Binding a nanobody to an RNase III domain-containing protein

The target is an RNase III domain-containing protein from Hortaea werneckii: MAAPLEEERRFIERVTGYRFRSVDLLQEALIAFYHKRMALVGDAVLKIAILDDWYDEGTTIEKGHKLQQKLAENATLQAWARQVDLGPLIVLNAGQVPGNISPRQLSDAVEALILAIWLDSGKELDVIKQVIRTMDLASFVSV

The starting nanobody, numbered sequentially along its chain, is: QVQLVESGGGLVQPGRSLRLSCAASGYTLRYAVIAWYRQAPGKQRELVASIFPDGDADYADSVKGRFTISRDNGKNTVYLQMNSLKPEDTAVYYCNVGGRNYWGQGTQVTVSS

In silico complex, binder last:
């Protein structure tokens, strides 16, 4: 008998490269109702991972602003989510038409996943940096 | 443009071995999770093996102990070593880059007398 969430876990591990120690936070990140609180923190975690690498590079403040803005902006996260087909895994809110996930729910889901990984890893920033590399977020930045 | 090219398939007798290759261009496999899937006629595509950036690997129960997935980042290539092949391994084998959800064209493996 397959473990609960086994297919969802395998999917997320494949697209992020992260191996979950527990499915509890992953389960929450796949439920749109929880997204707003999780995304708030996930956004901050994503940005600090980007800026930590920038700080070590020693380039301009202007470059730092552009990097975190472009890599973490909703449009970039939405493009990645669509490319990997994340939408079908999200449990939508009551009253939503099945299969009709909004762009904002997609980007919120990505940030919720970032938070789930951050907490599941024991708050390891290097893990988040590796996830960003596996996602190849830079390739989804528009113009 | 990202391209994945599978190779190494063929017709072999039961008990023999094949080594499949998945070579990528336009994308580095170093940070990717790479998976091999297979699809037999009339069946759904199924996961065979996957390999993570750190080298950790997962296998379907039906191939454990017989198949080995490996990666060579220097050649930007992932391999599937298939030993002790059985007729039920007959399928088109595809590689997939999960982070970008890219698929190759597939390579046919036929195990038959």
């Amino acid at each position: 008998m397959a473990a609960p969430l086994e297919e969802e876990r395998r999917f997320i591990e494949r697209v992020t490269g992260y191996r979950f120690r527990s499915v509890d936070l992953l389960q929450e990140a796949l439920i749109a109702f929880y997204h707003k609180r999780m995304a708030l923190v996930g956004d901050a975690v994503l940005k600090i991972a980007i800026l930590d690498d920038w700080y070590d590079e020693g380039t301009t403040i202007e470059k730092g602003h552009k990097l975190q803005q472009k890599l973490a902006e909703n449009a970039t996260l939405q493009a990645w989510a669509r490319q990997v087909d994340l939408g079908p895994l999200i449990v939508l809110n009551a009253g939503q038409v099945p299969g009709n996930i909004s762009p904002r729910q997609l980007s919120d889901a990505v940030e919720a996943l970032i938070l789930a990984i951050w907490l599941d890893s024991g708050k390891e920033l290097d893990v988040i940096k590796q996830v960003i590399r596996t996602m190849d977020l830079a390739s989804f930045v528009s113009v | 443009q990202v391209q994945l090219v599978e190779s190494g398939g063929g017709l072999v007798q039961p008990g023999r071995s094949l080594r499949l290759s998945c070579a990528a261009s336009g994308y580095t496999l170093r940070y990717a999770v790479i998976a091999w899937y297979r699809q037999a006629p009339g069946k759904q595509r199924e996961l065979v093996a996957s390999i993570f950036p750190d080298g950790d690997a997962d296998y379907a129960d039906s191939v454990k102990g017989r198949f080995t997935i490996s990666r060579d980042n220097g050649k930007n290539t992932v391999y599937l070593q298939m030993n002790s092949l059985k007729p039920e391994d007959t399928a088109v084998y595809y590689c997939n880059v999960g982070g970008r959800n890219y698929w190759g064209q597939g390579t046919q493996v036929t195990v038959s007398s």

All structures and changes in binding described here come from computation, not from measurement.

1. The swap G98A, in CDR3, gives a large predicted gain in binding. The glycine only grazes target R14, V15 and V84, whereas alanine rests against R14. Its methyl group probably fills a small gap, and may also stiffen the loop. Although the binder's framework Y37 loses its hydrogen bond to R14, this mutant becomes the parent sequence.

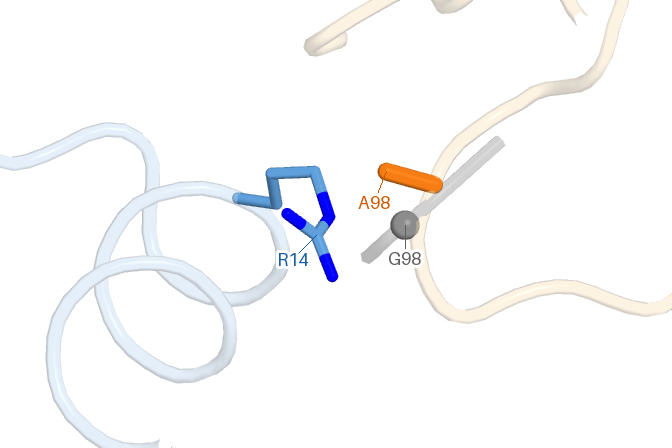
G98A beside target R14, with the old side chain gray, the new one orange and target residues blue. Dashes in these pictures mark polar contacts in a single prediction; a bond that most other predictions lack is treated as absent in the text.

2. Combining F52P, P53N and D56L in CDR2 ranks far worse. In the parent sequence, F52 lies against target E13, G17 and R19, P53 skims G17, Q130 and T134, and D56 forms a salt bridge with R19. The mutant cannot be placed reliably on the target. Losing the aromatic ring is a plausible cause, but the swaps cannot be separated.

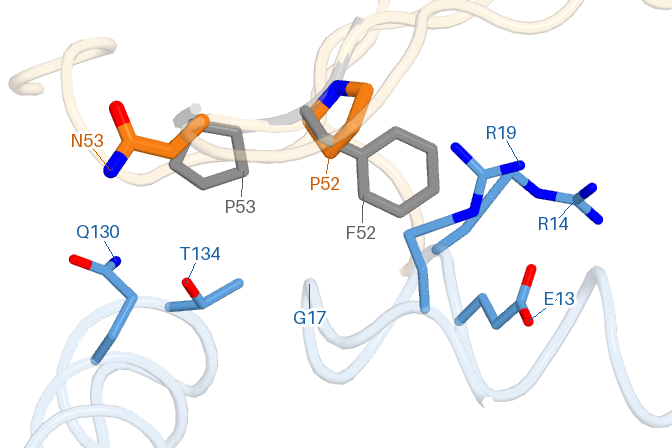
F52P and P53N overlaid on the parent's pose, with target E13, R14, G17, R19, Q130 and T134.

3. With D56T in CDR2, predicted binding is essentially unchanged. Threonine replaces the salt bridge to target R19 with a hydrogen bond, and binder F52 gains contact with target R14. A negative charge appears dispensable here, though the parent sequence keeps D56.

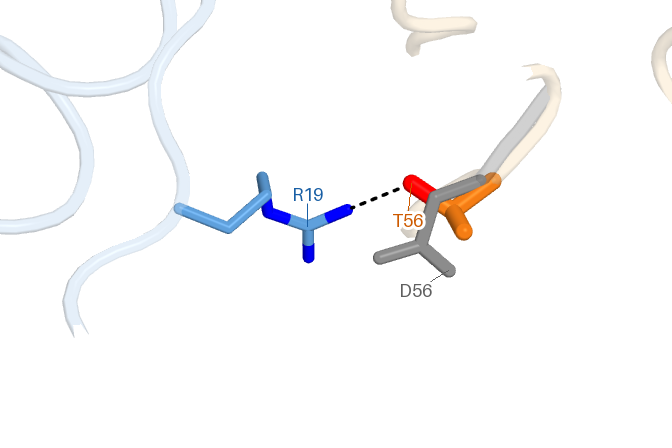
D56T beside target R19.

4. Predicted binding is weaker with G99N in CDR3. Glycine sits loosely by target V15, Q83 and V84. Asparagine presses against V15 and T134, its backbone hydrogen-bonds to W80, and its side chain bonds to the T134 backbone. Binder S50, R100 and N101 also gain contacts. These additions do not explain the loss, though burying a polar amide among nonpolar groups may be costly. The swap is dropped.

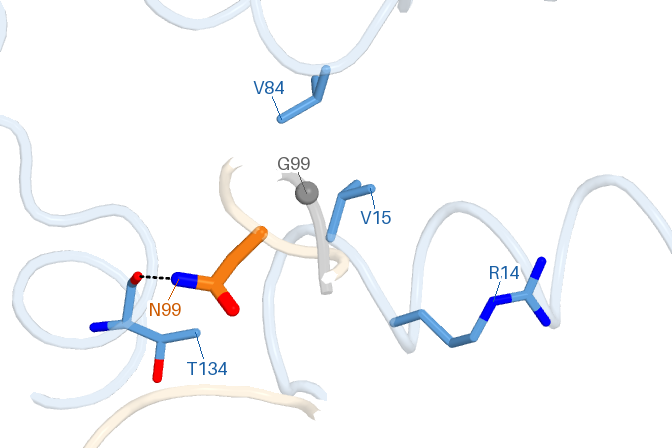
G99N among target R14, V15, V84 and T134.

5. The CDR1 swap Y31H ranks better. Like tyrosine, histidine lies against target R133 and makes a backbone hydrogen bond to T134, but it also hydrogen-bonds to Q130. The smaller ring seems to preserve the packing while putting a polar nitrogen within reach of the glutamine. H31 joins A98 in the parent sequence.

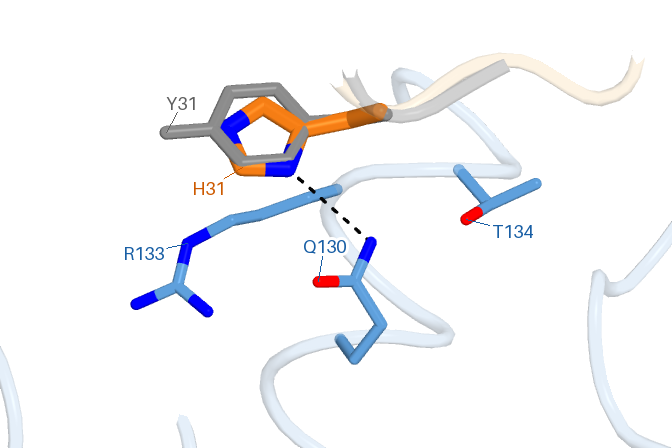
Y31H with target Q130, R133 and T134.

6. S50Y, in CDR2, brings a predicted loss. Serine scarcely reaches target R14, while tyrosine packs against it. Aromatic rings often pair well with arginine, but binder V33, F52 and A98 already surround this one, so another bulky group may crowd it. S50 stays.

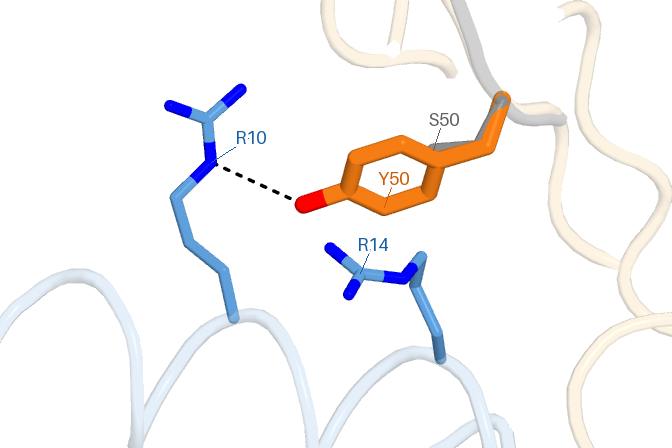
S50Y near target R10 and R14.

7. The CDR2 mutant F52W ranks far worse. Tryptophan keeps the phenylalanine's contacts with target E13, R14, G17 and R19 and adds a hydrogen bond to the E13 backbone. Elsewhere, binder L47 loses contact with R14, and binder D58 no longer sits close to the like-charged E13. The contacts alone do not account for so large a drop, but the bigger ring may shift how the nanobody sits. F52 is retained.

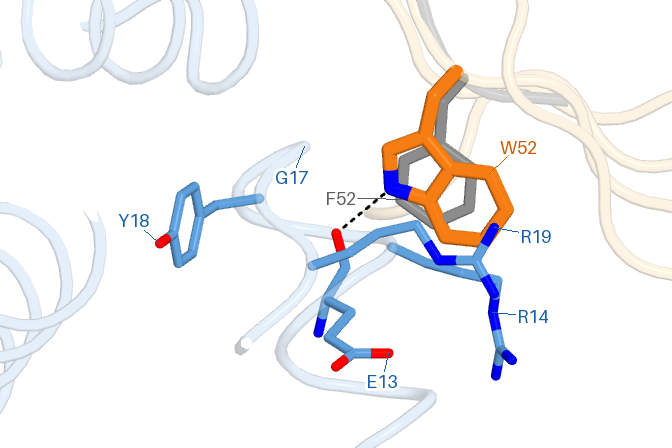
F52W against target E13, R14, G17, Y18 and R19.

8. F52T causes a large predicted loss. No dependable binding pose emerges once the ring lying across target E13, R14, G17 and R19 gives way to a short, polar side chain. Together with the tryptophan result, this suggests that the patch needs a close match in size and shape. The parent sequence stands.

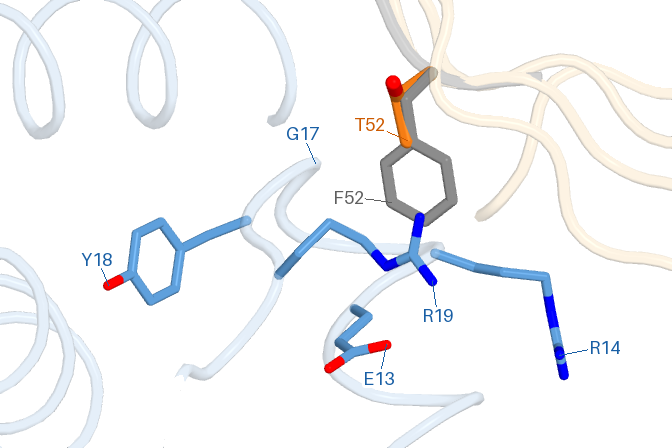
F52T overlaid on the parent's pose, with target E13, R14, G17, Y18 and R19.

9. Predicted binding is much weaker with the CDR3 reversion A98G. Packing against target R14 dwindles to glancing contact with R14, V15 and V84. The hydrogen bond from binder Y37 to R14 returns but does not compensate. The methyl group evidently matters with H31 present too, and A98 is kept.

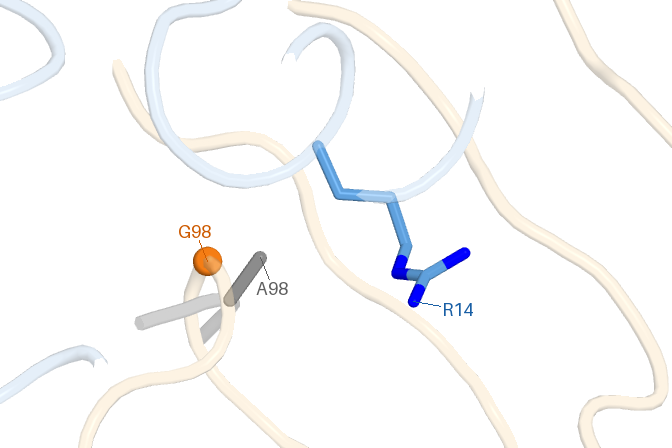
A98G beside target R14.

10. H31L in CDR1, together with P53S and A57Y in CDR2, ranks far worse and is discarded. Its position on the target is uncertain. In the parent sequence, H31 engages target Q130, R133 and T134, P53 brushes Q130 and T134, and A57 brushes R19. Leucine cannot make histidine's side-chain hydrogen bond, but either of the other swaps could also be responsible.

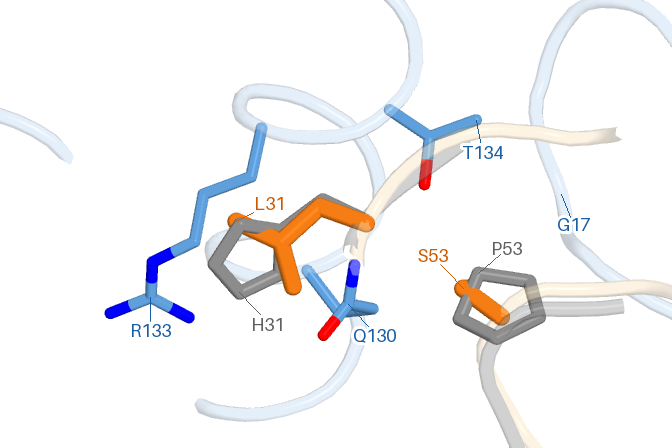
H31L and P53S overlaid on the parent's pose, with target G17, Q130, R133 and T134.

11. A large predicted loss follows V33A in CDR1, D58E in CDR2 and G99A in CDR3. No reliable pose is found, and none of the swaps is carried forward. V33 packs against target R14, D58 pairs with R19 while lying near E13, and G99 makes little contact. Trimming the valine may leave a gap, and a longer acid may feel more repulsion from E13, but neither idea is tested alone.

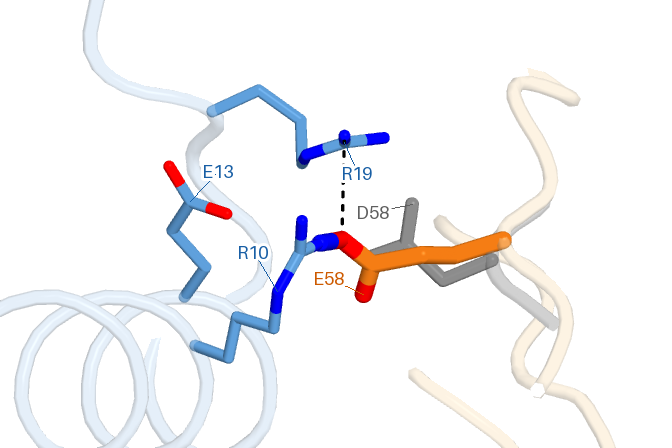
D58E near target R10, E13 and R19.

12. Predicted binding is stronger when P53Q in CDR2 accompanies G99A and R100K in CDR3. Where proline hardly meets the target, Q53 hydrogen-bonds to the G17 backbone and lies against Q130. A99 improves on glycine's loose fit, nestling against target V15 and M135 with a backbone hydrogen bond to W80. K100 preserves arginine's salt bridge to target D136, hydrogen bond to S139 and packing on F140, and adds packing on D136 and a backbone bond to Q83. Binder A98 now reaches V15, and binder N101 touches Q83 and bonds to its backbone.

No single swap can take the credit, although G99A is clearly tolerated in this setting. All three enter the parent sequence.

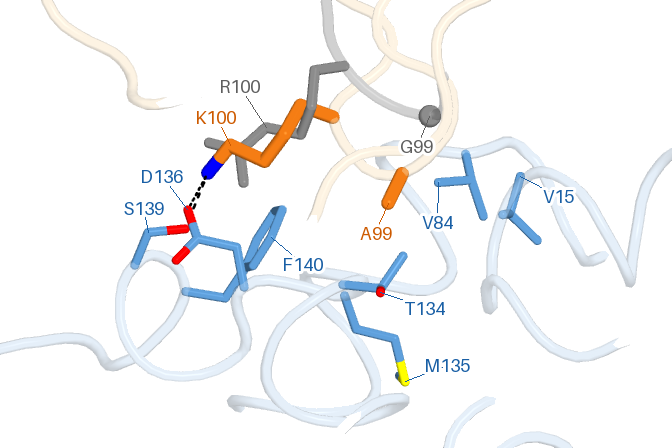
R100K and G99A with target V15, V84, T134, M135, D136, S139 and F140.

13. The mutant with H31L in CDR1 and S50V and F52L in CDR2 ranks far worse and is set aside. It has no trustworthy pose. It replaces both the histidine that bonds to target Q130 and the phenylalanine covering E13, G17 and R19, along with a serine on the fringe of R14. Earlier results make the two ring losses likely contributors.

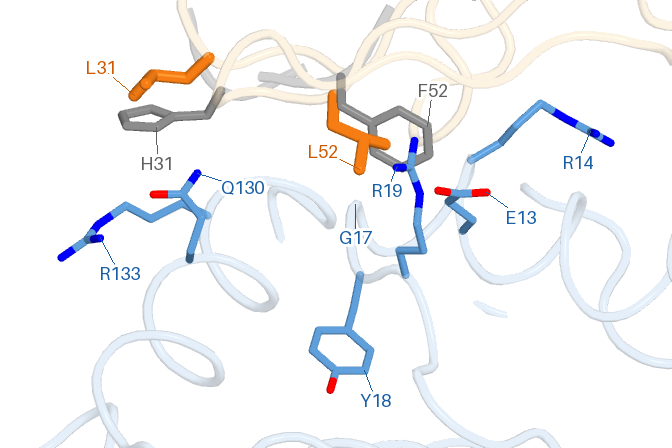
F52L and H31L with target E13, R14, G17, Y18, R19, Q130 and R133.

14. Q53V and D58E in CDR2, with K100R in CDR3, make predicted binding much weaker. The pose is again uncertain, and the parent sequence is unchanged. Valine cannot reproduce the Q53 hydrogen bond to target G17, and glutamate lengthens the acid between target E13 and R19. Arginine at 100 paired with target D136 in earlier designs, so suspicion leans toward the CDR2 swaps.

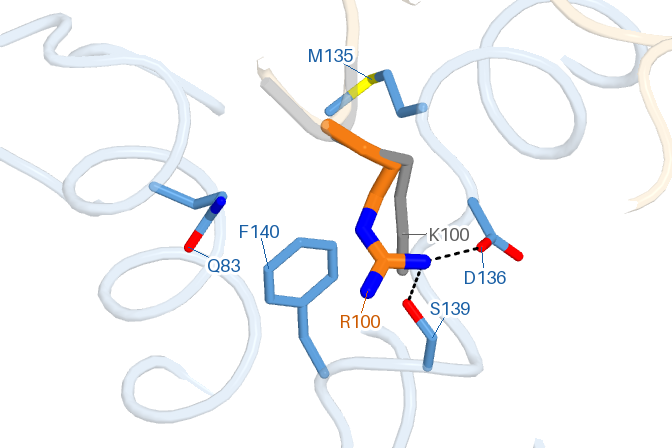
K100R with target Q83, M135, D136, S139 and F140.

15. Y27S in CDR1, plus D58L and Y59F in CDR2, ranks worse and is not adopted. Binder position 27 loses its faint contact with target T134 and D136, while 59 has no lasting contact either way. L58 still lies against target R19, but without the salt bridge. That bridge may be worth more than relief from the nearby E13 charge, though the other swaps cloud the comparison.

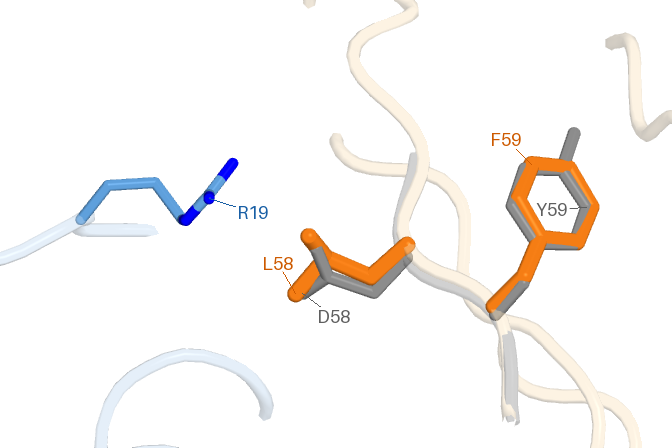
D58L and Y59F near target R19.

16. A57P in CDR2 leaves predicted binding about level. Alanine only brushes target R19, whereas the proline backbone hydrogen-bonds to it, and binder Y37 regains its bond to target R14. The extra bonds bring no evident benefit, so A57 remains.

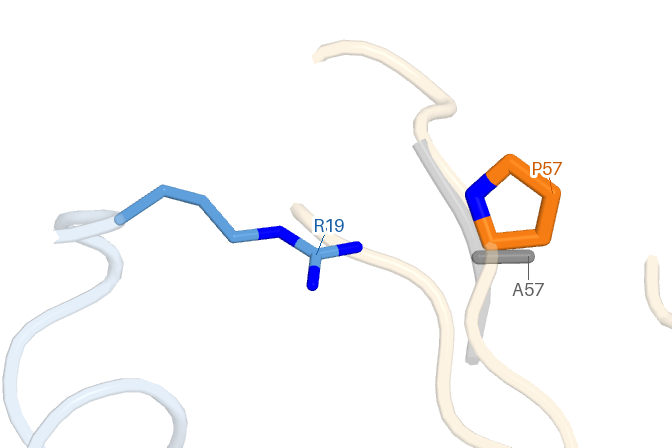
A57P beside target R19.

17. The CDR2 swap D56I ranks much like the parent sequence. Isoleucine gives up the salt bridge and scarcely contacts target R19. As with threonine, the charge is not missed, perhaps because D58 can still pair with that arginine. D56 is left in place.

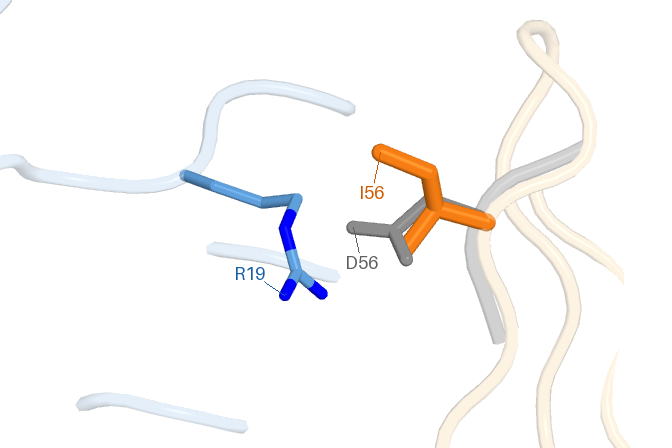
D56I beside target R19.

18. F52M in CDR2 gives a predicted loss. Methionine keeps contact with target G17 and R19 and reaches Y18, but leaves E13, while binder Q53 gains packing on G17. A flexible chain probably matches this surface less well than the flat phenyl ring, and F52 is kept.

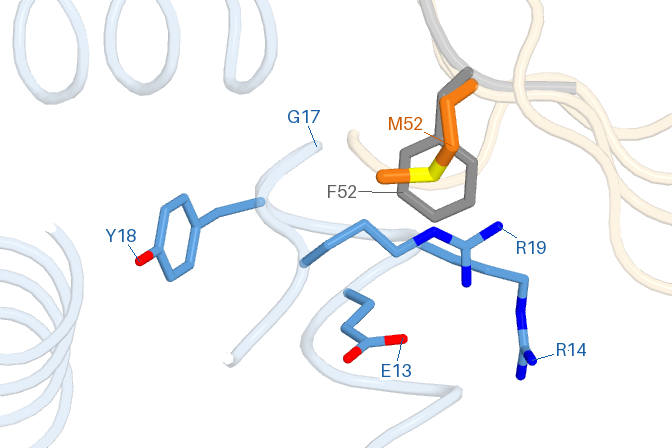
F52M against target E13, R14, G17, Y18 and R19.

The best design overall is mutant 12, which carries Y31H, P53Q, G98A, G99A and R100K. It ranks far better than the starting nanobody, and its interface is modelled with confidence.

Its sequence is: QVQLVESGGGLVQPGRSLRLSCAASGYTLRHAVIAWYRQAPGKQRELVASIFQDGDADYADSVKGRFTISRDNGKNTVYLQMNSLKPEDTAVYYCNVAAKNYWGQGTQVTVSS

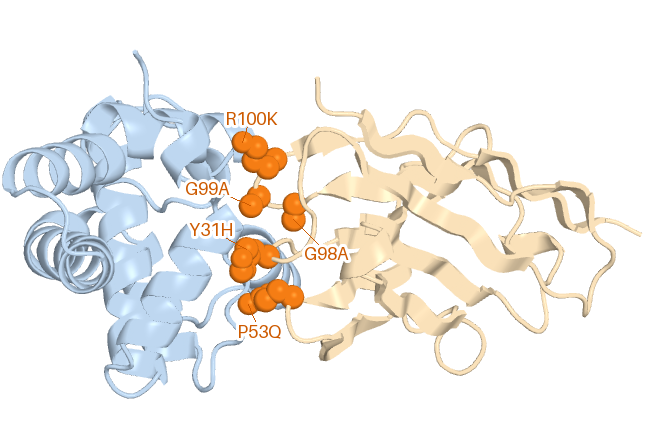
The final complex, with the target pale blue, the binder pale orange and side chains that differ from the start as orange spheres.

For this target, the predictions favor close fit over added bulk or extra hydrogen bonds. The clearest preferences in the binder are alanine at 98 against target R14 and V15, phenylalanine at 52 across E13, G17 and R19, and histidine at 31 by Q130, R133 and T134. Favored as a group are glutamine at 53 reaching the G17 backbone, a small nonpolar residue at 99 against V15 and M135, and lysine at 100 pairing with D136. Binder V33 against R14, D58 against R19 and N101 against Q83 complete the interface, though none is tested alone. Position 56 accepts acidic, polar or nonpolar side chains, and 57 tolerates proline.

The predictions disfavor glycine at 98, asparagine at 99, tyrosine at 50 and every replacement tried for F52. Leucine at 31 and glutamate at 58 also call for caution, although both appear only alongside other swaps.